# Mutation rounds on a minibinder against a phage gp6-like head-tail connector protein

The target is the phage gp6-like head-tail connector protein from Deferribacterales, possibly one domain of it.

Target sequence: MDITVDELRQHIQPEDYDAVTGGDDTAAETFLENGRDRVKAVLTGYGVEYDESDTVIRLAVIKAALSELYSYSADWVTAESYRDEAASVLKPLAPAVYPEVASAAGSESWKGFD

Starting binder, the first incumbent: MWIFRRLSRKGKERIYRRALEQLRELQEDLREAERRYAESGSREDLREVFRLEALTEHAEEMTKEMQEVLEEDERRRQ

Computed backbone of the complex, before any changes:
């Protein structure tokens, strides 16, 4: 079952959503797709199949999408927190031979508003 | 920045004001973190300095871009 904008909206204050999207769900769809892309990249690195019906994967995608949303709303500390939470949610899926490599190195390449 | 450009004038001004406040807070947090590192010399304090430097640099770039968009909009209305 695909993640929807309505599901994303349930995780954020309406005024924050409106401030960034202008009430235009097209922007929120972009945040979700970017969140999906981030999670897919992490799971590809782990050798884990992306499955949007998986509760853990859904939560990670929502957090990654919220990171995008808060980045565009100029709340970069909150955006950083959601990015780190998404990574943390996915970490238990990493294979045992991949010791914790954490996204601590994210600061070196943290120019990713693109 | 395409999302910022789509906002109404009032929407852009609201986000820009929030960005300036966030930047000010990050600059203050960075100065405090630098003082703690100067006293402790610890690796943990140094990592916090680097984290805040990255966030502050990003905030500076974004507020500059937002300002440029707002100035462009003002010129077009004249």
């Amino acid at each position: 079952m695909d993640i929807t904008v309505d599901e994303l909206r349930q995780h954020i204050q309406p005024e924050d959503y409106d401030a960034v999207t202008g009430g235009d769900d097209t922007a929120a769809e972009t945040f979700l797709e970017n969140g999906r892309d981030r999670v897919k990249a992490v799971l590809t690195g782990y050798g884990v199949e992306y499955d949007e019906s998986d509760t853990v994967i859904r939560l990670a995608v929502i957090k990654a999408a919220l990171s995008e949303l808060y980045s565009y709303s100029a709340d970069w500390v909150t955006a950083e927190s959601y990015r780190d939470e998404a990574a943390s949610v996915l970490k238990p899926l990493a294979p045992a031979v991949y010791p914790e490599v954490a996204s601590a190195a994210g600061s070196e390449s943290w120019k990713g508003f693109d | 920045m395409w999302i910022f450009r789509r906002l109404s004038r009032k929407g852009k001004e609201r986000i820009y004001r929030r960005a300036l406040e966030q930047l000010r807070e990050l600059q203050e947090d960075l100065r405090e973190a630098e003082r703690r590192y100067a006293e402790s010399g610890s690796r943990e304090d140094l990592r916090e300095v680097f984290r805040l430097e990255a966030l502050t640099e990003h905030a500076e770039e974004m507020t500059k871009e937002m300002q440029e968009v707002l100035e462009e909009d003002e010129r077009r209305r004249q």

Every structure and every change in binding below was computed, not measured.

## 1. L55M

The L55M mutation was predicted to hurt binding, so the incumbent stayed as it was. L55 sits on the binder's third helix, where it lay against two target tryptophans, W76 and W110. The model gave no trustworthy placement for M55, so its new contacts can't be read. Methionine is also greasy, so lost hydrophobicity is unlikely to be the whole story; its longer, floppier chain may simply fill this spot less well.

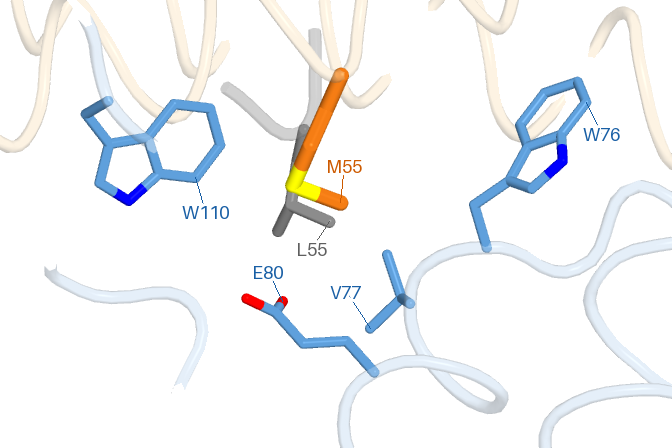
Close-up of L55M with target residues W76, V77, E80 and W110; the old side chain is gray, the new one orange and the target's residues blue. Only one of the repeated predictions is pictured each time, with dashes for its possible hydrogen bonds; the text goes by what most predictions agree on, which may be fewer bonds.

## 2. R14I and M62Y

With R14I and M62Y together, this was probably a worse binder, by prediction, and neither mutation was kept. R14, on the binder's second helix, had rested on the target's A19. M62, on helix 3, had touched the target's W76 and F113. Neither replacement was placed reliably. Tyrosine is bulkier and more rigid than methionine, which may have been awkward beside those aromatics, but the pair was tested as a unit and the blame can't be divided.

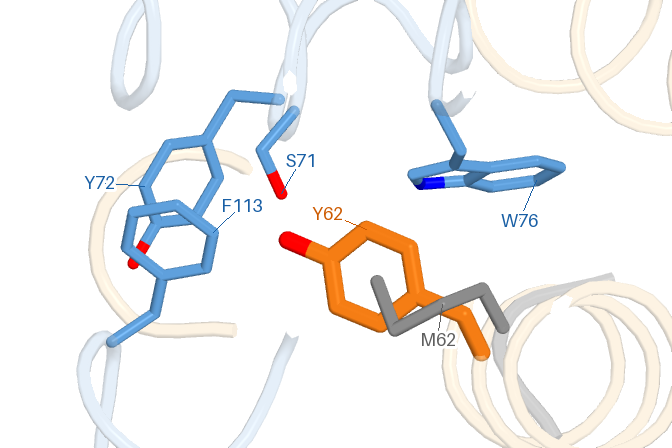
Close-up of M62Y with target residues S71, Y72, W76 and F113.

## 3. Q22L

Carrying Q22L, the complex with the target was modelled as far less stable than the incumbent, which therefore stood. Q22 is on the binder's second helix and lay against the target's W76. You might expect leucine to like a tryptophan at least as well, but the model could not place L22 with any confidence. The contacts don't explain the size of the drop. What leucine certainly gives up is glutamine's polar end.

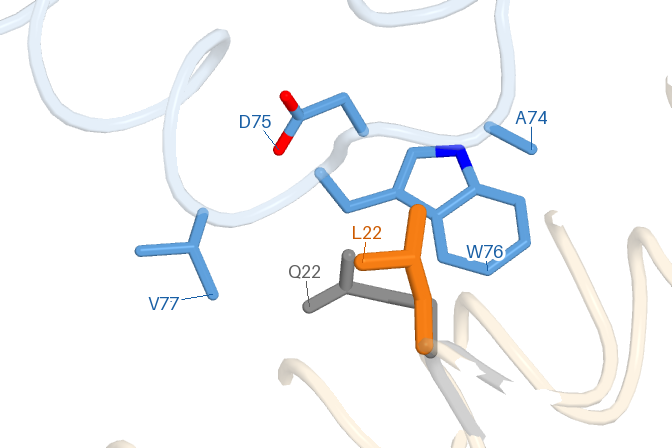
Close-up of Q22L, laid onto the earlier design's pose, with target residues A74, D75, W76 and V77.

## 4. I15T and H58L

The I15T and H58L mutations, made together, were predicted to hurt binding, and the incumbent was left unchanged. On helix 2, I15 had sat against the target's A19 and S73. On helix 3, H58 had reached the target's W76, W110 and F113. Neither T15 nor L58 got a dependable position. The swap trades a greasy side chain for a smaller, more polar one at 15, and removes an aromatic ring at 58. Either could plausibly cost something, and this round can't say which did.

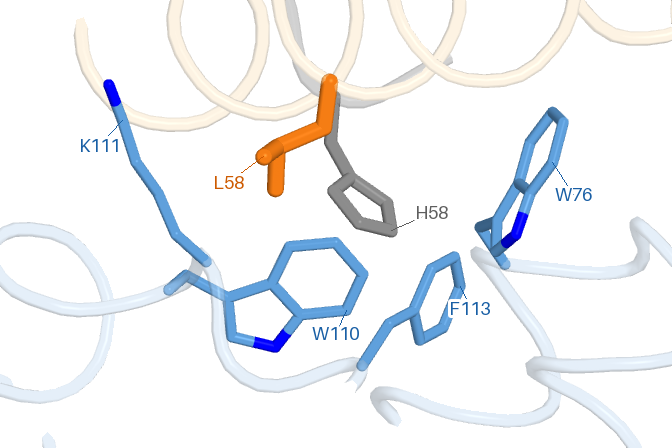
Close-up of H58L, laid onto the earlier design's pose, with target residues W76, W110, K111 and F113.

## 5. I3L and E61Q

I3L plus E61Q: probably a neutral change, by prediction, so neither was carried forward. I3, on the binder's first helix, touched the target's F31 and Y72. L3 kept both and added V20 and A27. E61, on helix 3, had no steady contact with the target, and neither did Q61. Elsewhere, the binder's R18 picked up a hydrogen bond to the backbone of the target's S73 and a contact with A74. Leucine and isoleucine are equally greasy, which probably explains why the site tolerated the exchange; the extra contacts brought no predicted gain.

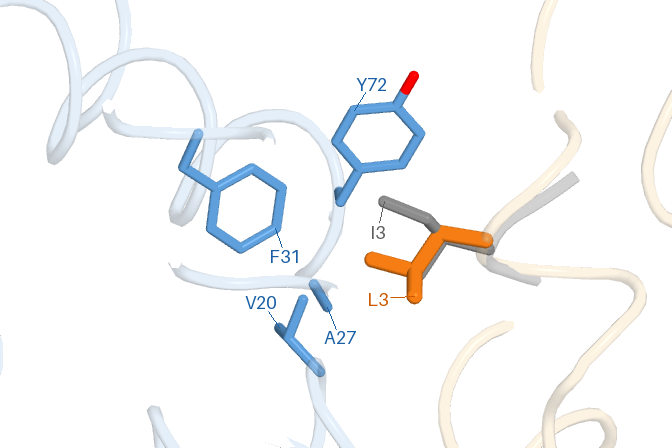
Close-up of I3L with target residues V20, A27, F31 and Y72.

## 6. A19V

Carrying A19V, the complex appeared far less stable than the incumbent in the predictions, and the mutation was dropped. The binder's A19 is on helix 2, with its small methyl group against the target's W76. V19 had no reliable pose. Valine is only slightly larger, yet the likely reading is that there was little spare room between this helix and the tryptophan.

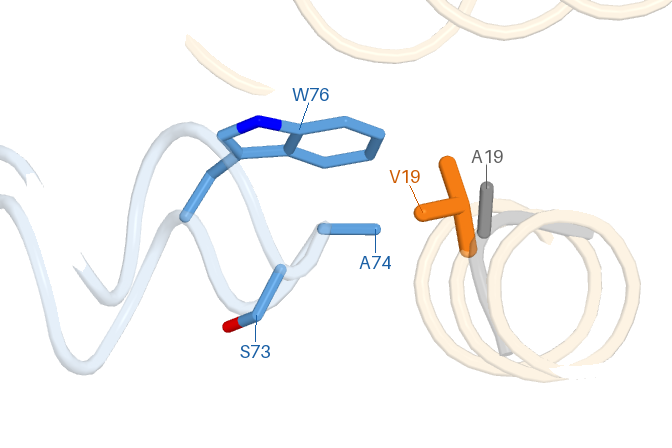
Close-up of A19V, laid onto the earlier design's pose, with target residues S73, A74 and W76.

## 7. R51Y

The R51Y mutation was predicted to hurt binding badly, and the incumbent held. R51, on helix 3, lay along the target's E80 and formed a salt bridge with it. The model was unsure where Y51 would go. Tyrosine has no positive charge to offer, so the loss of that ion pair is the probable reason.

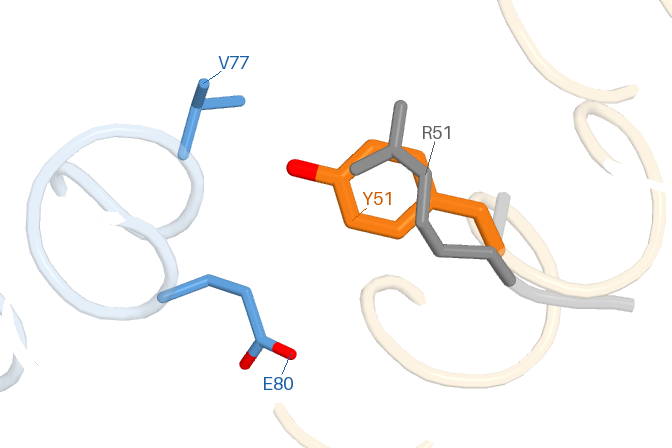
Close-up of R51Y with target residues V77 and E80.

## 8. L55E

L55E: probably a much worse binder, by prediction, so L55 remained. This is the position from round 1, facing the target's W76 and W110. E55 could not be placed with confidence. Glutamate puts a negative charge where a greasy side chain had met two tryptophans, and that mismatch likely accounts for a larger predicted loss than methionine caused.

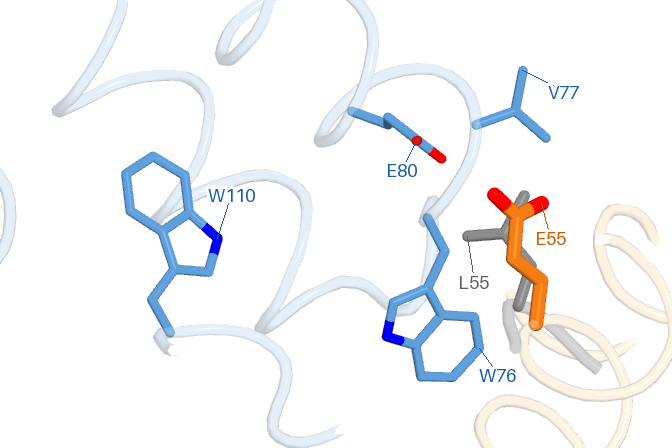
Close-up of L55E with target residues W76, V77, E80 and W110.

## 9. R14K and M62A

Carrying R14K and M62A, the complex was predicted to be about as stable as the incumbent, which was retained. K14 kept the positive charge of R14 but only grazed the target's A19. A62 still touched W76 but no longer reached F113, as expected from a much shorter side chain. Since the pair came out level, the F113 contact was probably not worth much, though one mutation could be masking the other.

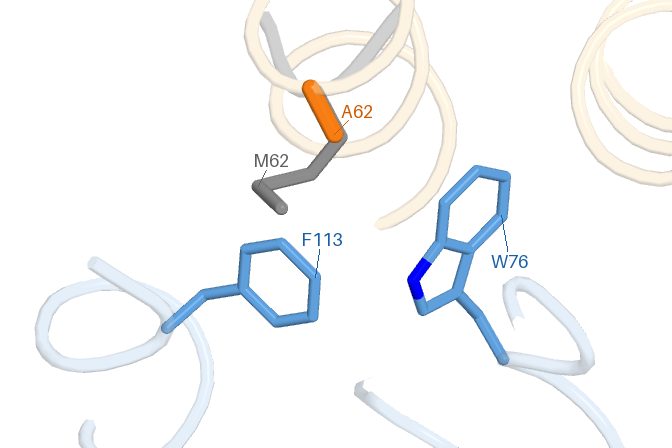
Close-up of M62A with target residues W76 and F113.

## 10. R18K and Q27R

The R18K and Q27R mutations together were predicted to help binding by a large margin, and the design carrying both became the new incumbent. Both positions are on helix 2. R18 had paired with the target's D16; K18 instead formed a salt bridge with D75 and a hydrogen bond to the backbone of S73. Q27 had no steady contact, and nor did R27. Elsewhere, the binder's I3 gained T30, R6 gained contact with D24, and H58 gained a hydrogen bond to S71. The new K18 contacts are the most visible candidate for the gain, but R27 adds a positive charge too, and the two were never separated.

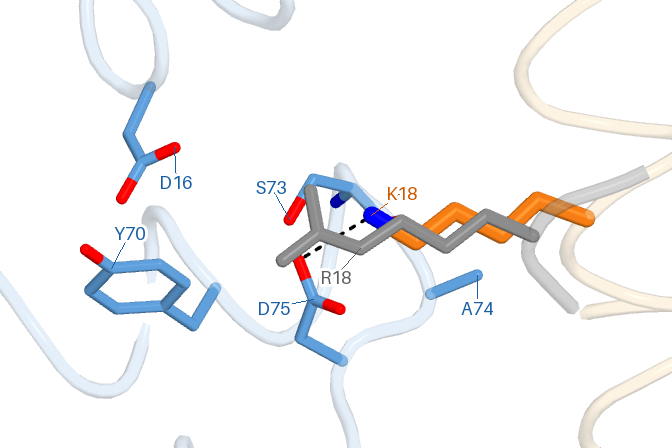
Close-up of R18K with target residues D16, Y70, S73, A74 and D75.

## 11. H58F

H58F, tried on the new incumbent: probably a worse binder, by prediction, so H58 stayed. In the incumbent, H58 hydrogen-bonded to the target's S71 and lay against W76. F58 kept W76 and gained F113, but phenylalanine's side chain can't hydrogen-bond, so the S71 link was gone. I3's contact with T30 and K18's hydrogen bond to the S73 backbone also disappeared. The lost polar contacts probably outweighed the added aromatic one.

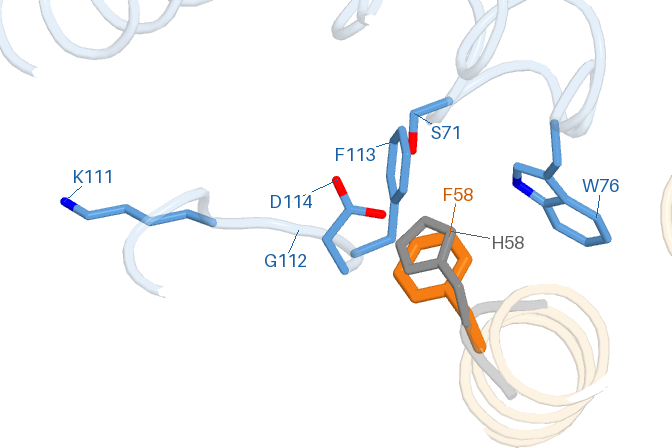
Close-up of H58F with target residues S71, W76, K111, G112, F113 and D114.

## 12. A19L and L55I

Carrying A19L and L55I, the complex was modelled as far less stable than the incumbent, which was kept. The binder's A19 touched the target's W76, while L55 touched W76, E80 and W110. Neither new side chain was placed reliably. Leucine is far bulkier than alanine, and round 6 had already shown a large predicted penalty for a smaller increase in size there. That makes position 19 a likely contributor, but the effect of L55I remains unknown.

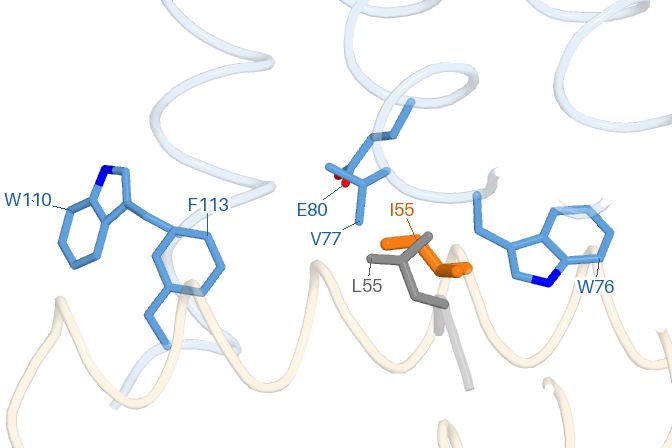
Close-up of L55I with target residues W76, V77, E80, W110 and F113.

## 13. L7N

The L7N mutation was predicted to hurt binding, and it was not adopted. L7 is in a loop of the binder and made only light contact with the target's A19, V20, T21 and G22. N7 kept just a light touch on V20. Swapping a greasy side chain for a polar one probably weakened this edge of the interface, modest as its contacts were.

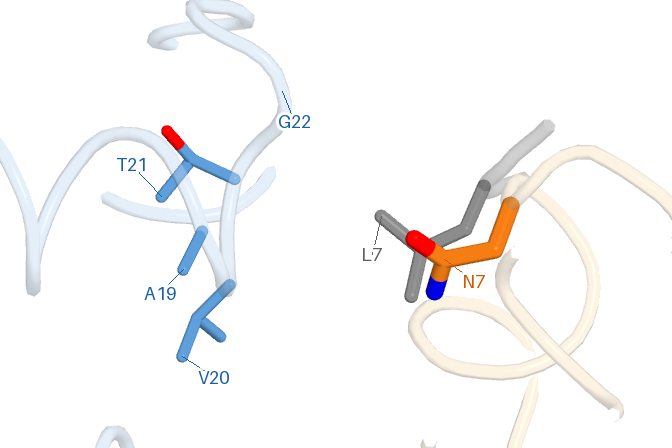
Close-up of L7N with target residues A19, V20, T21 and G22.

## 14. A19L and R51E

A19L with R51E: probably a far worse binder, by prediction, leaving the incumbent in place. The binder's A19 was against the target's W76, and R51 was paired with E80. Neither L19 nor E51 had a credible pose. R51E sets a negative charge facing another negative charge, so repulsion is a likely factor, alongside the extra bulk at 19. The shares can't be separated.

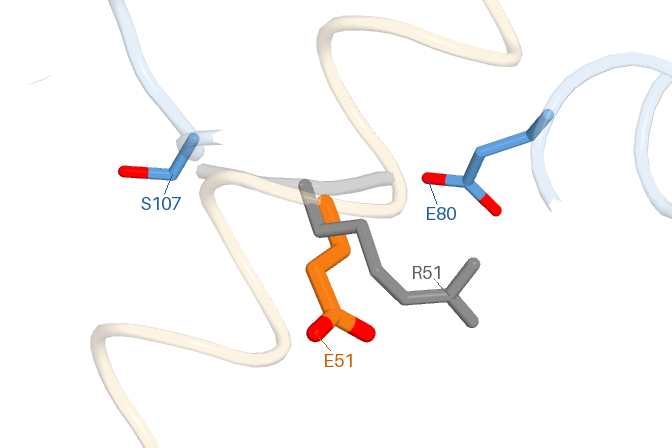
Close-up of R51E, laid onto the earlier design's pose, with target residues E80 and S107.

## 15. I15T and A19N

Carrying I15T and A19N, the complex appeared far less stable than the incumbent, again by prediction, and both were discarded. I15 had touched the target's S73, and the binder's A19 had touched W76. The model settled on no firm position for T15 or N19. Asparagine is both larger and more polar than alanine, a doubtful match for a tight spot against tryptophan, though I15T may have contributed.

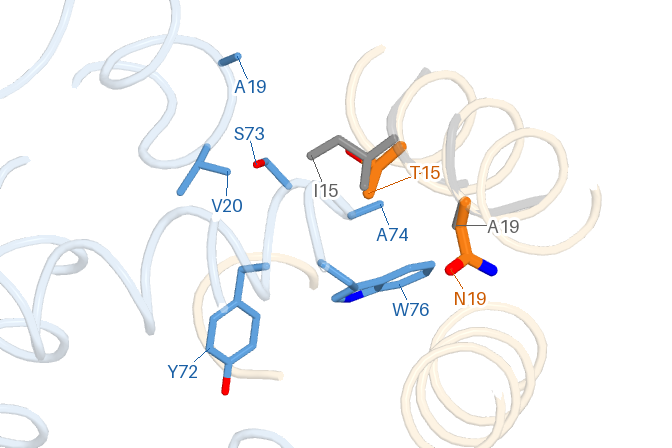
Close-up of I15T and A19N, laid onto the earlier design's pose, with target residues A19, V20, Y72, S73, A74 and W76.

## 16. M66F

The M66F mutation was predicted to help binding, and it was carried forward into a new incumbent. M66, on helix 3, had only brushed the target's Y72. F66 rested firmly against it. An aromatic ring meeting another aromatic ring is a plausible source of the gain, and here a single mutation was tested alone.

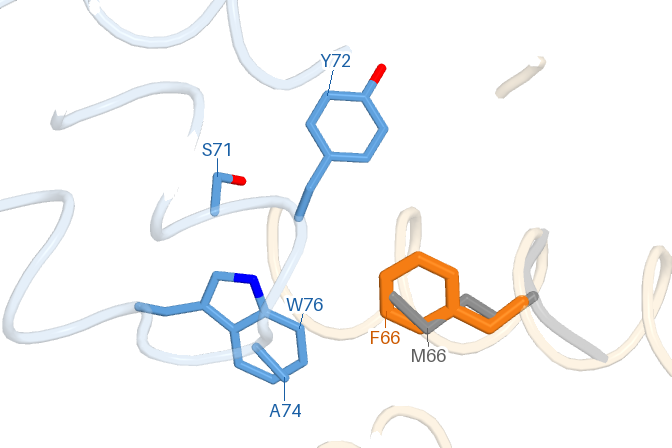
Close-up of M66F with target residues S71, Y72, A74 and W76.

## 17. F50L

F50L: probably a neutral change, by prediction, so the incumbent kept F50. This helix 3 residue had no steady contact with the target, before or after. With nothing at the interface altered at this position, a level result is unsurprising.

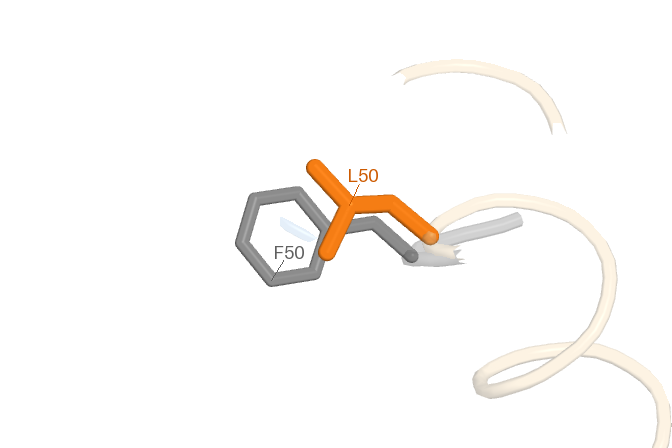
Close-up of F50L, with no target residue near enough to be drawn.

## The overall best

The best design was the incumbent from round 16, which carries R18K, Q27R and M66F and was predicted to bind far better than the start.

Final binder: MWIFRRLSRKGKERIYRKALEQLRELREDLREAERRYAESGSREDLREVFRLEALTEHAEEMTKEFQEVLEEDERRRQ

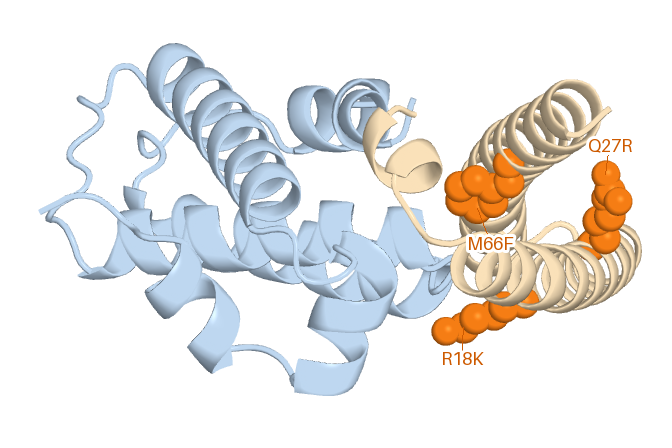
The whole final complex, with the target pale blue, the binder pale orange and the side chains that differ from the start shown as orange spheres.

## What this target wants from a binder

The predictions favor a binder built around the target's W76. Keep alanine at 19: valine alone was heavily penalized, and leucine and asparagine fared no better in pairs. Keep Q22 too, since leucine did badly for reasons the contacts don't show. At 55, leucine beat methionine and, by more, glutamate; isoleucine was only tried alongside A19L.

Around that core, match the charges. R51 suits the target's E80, and losing its positive charge went badly with tyrosine. Lysine at 18 can reach D75, although its benefit is tied up with Q27R. H58 appears to earn its place by combining a hydrogen bond to S71 with contact to W76.

At the edges, favor phenylalanine at 66 against Y72, and a greasy residue at 7. Position 3 seems to accept isoleucine or leucine. I15 is best left alone, though threonine was never tested there by itself. Positions 14 and 62 tolerated lysine with alanine but not isoleucine with tyrosine. Above all, avoid extra bulk at 19 and negative charge at 55.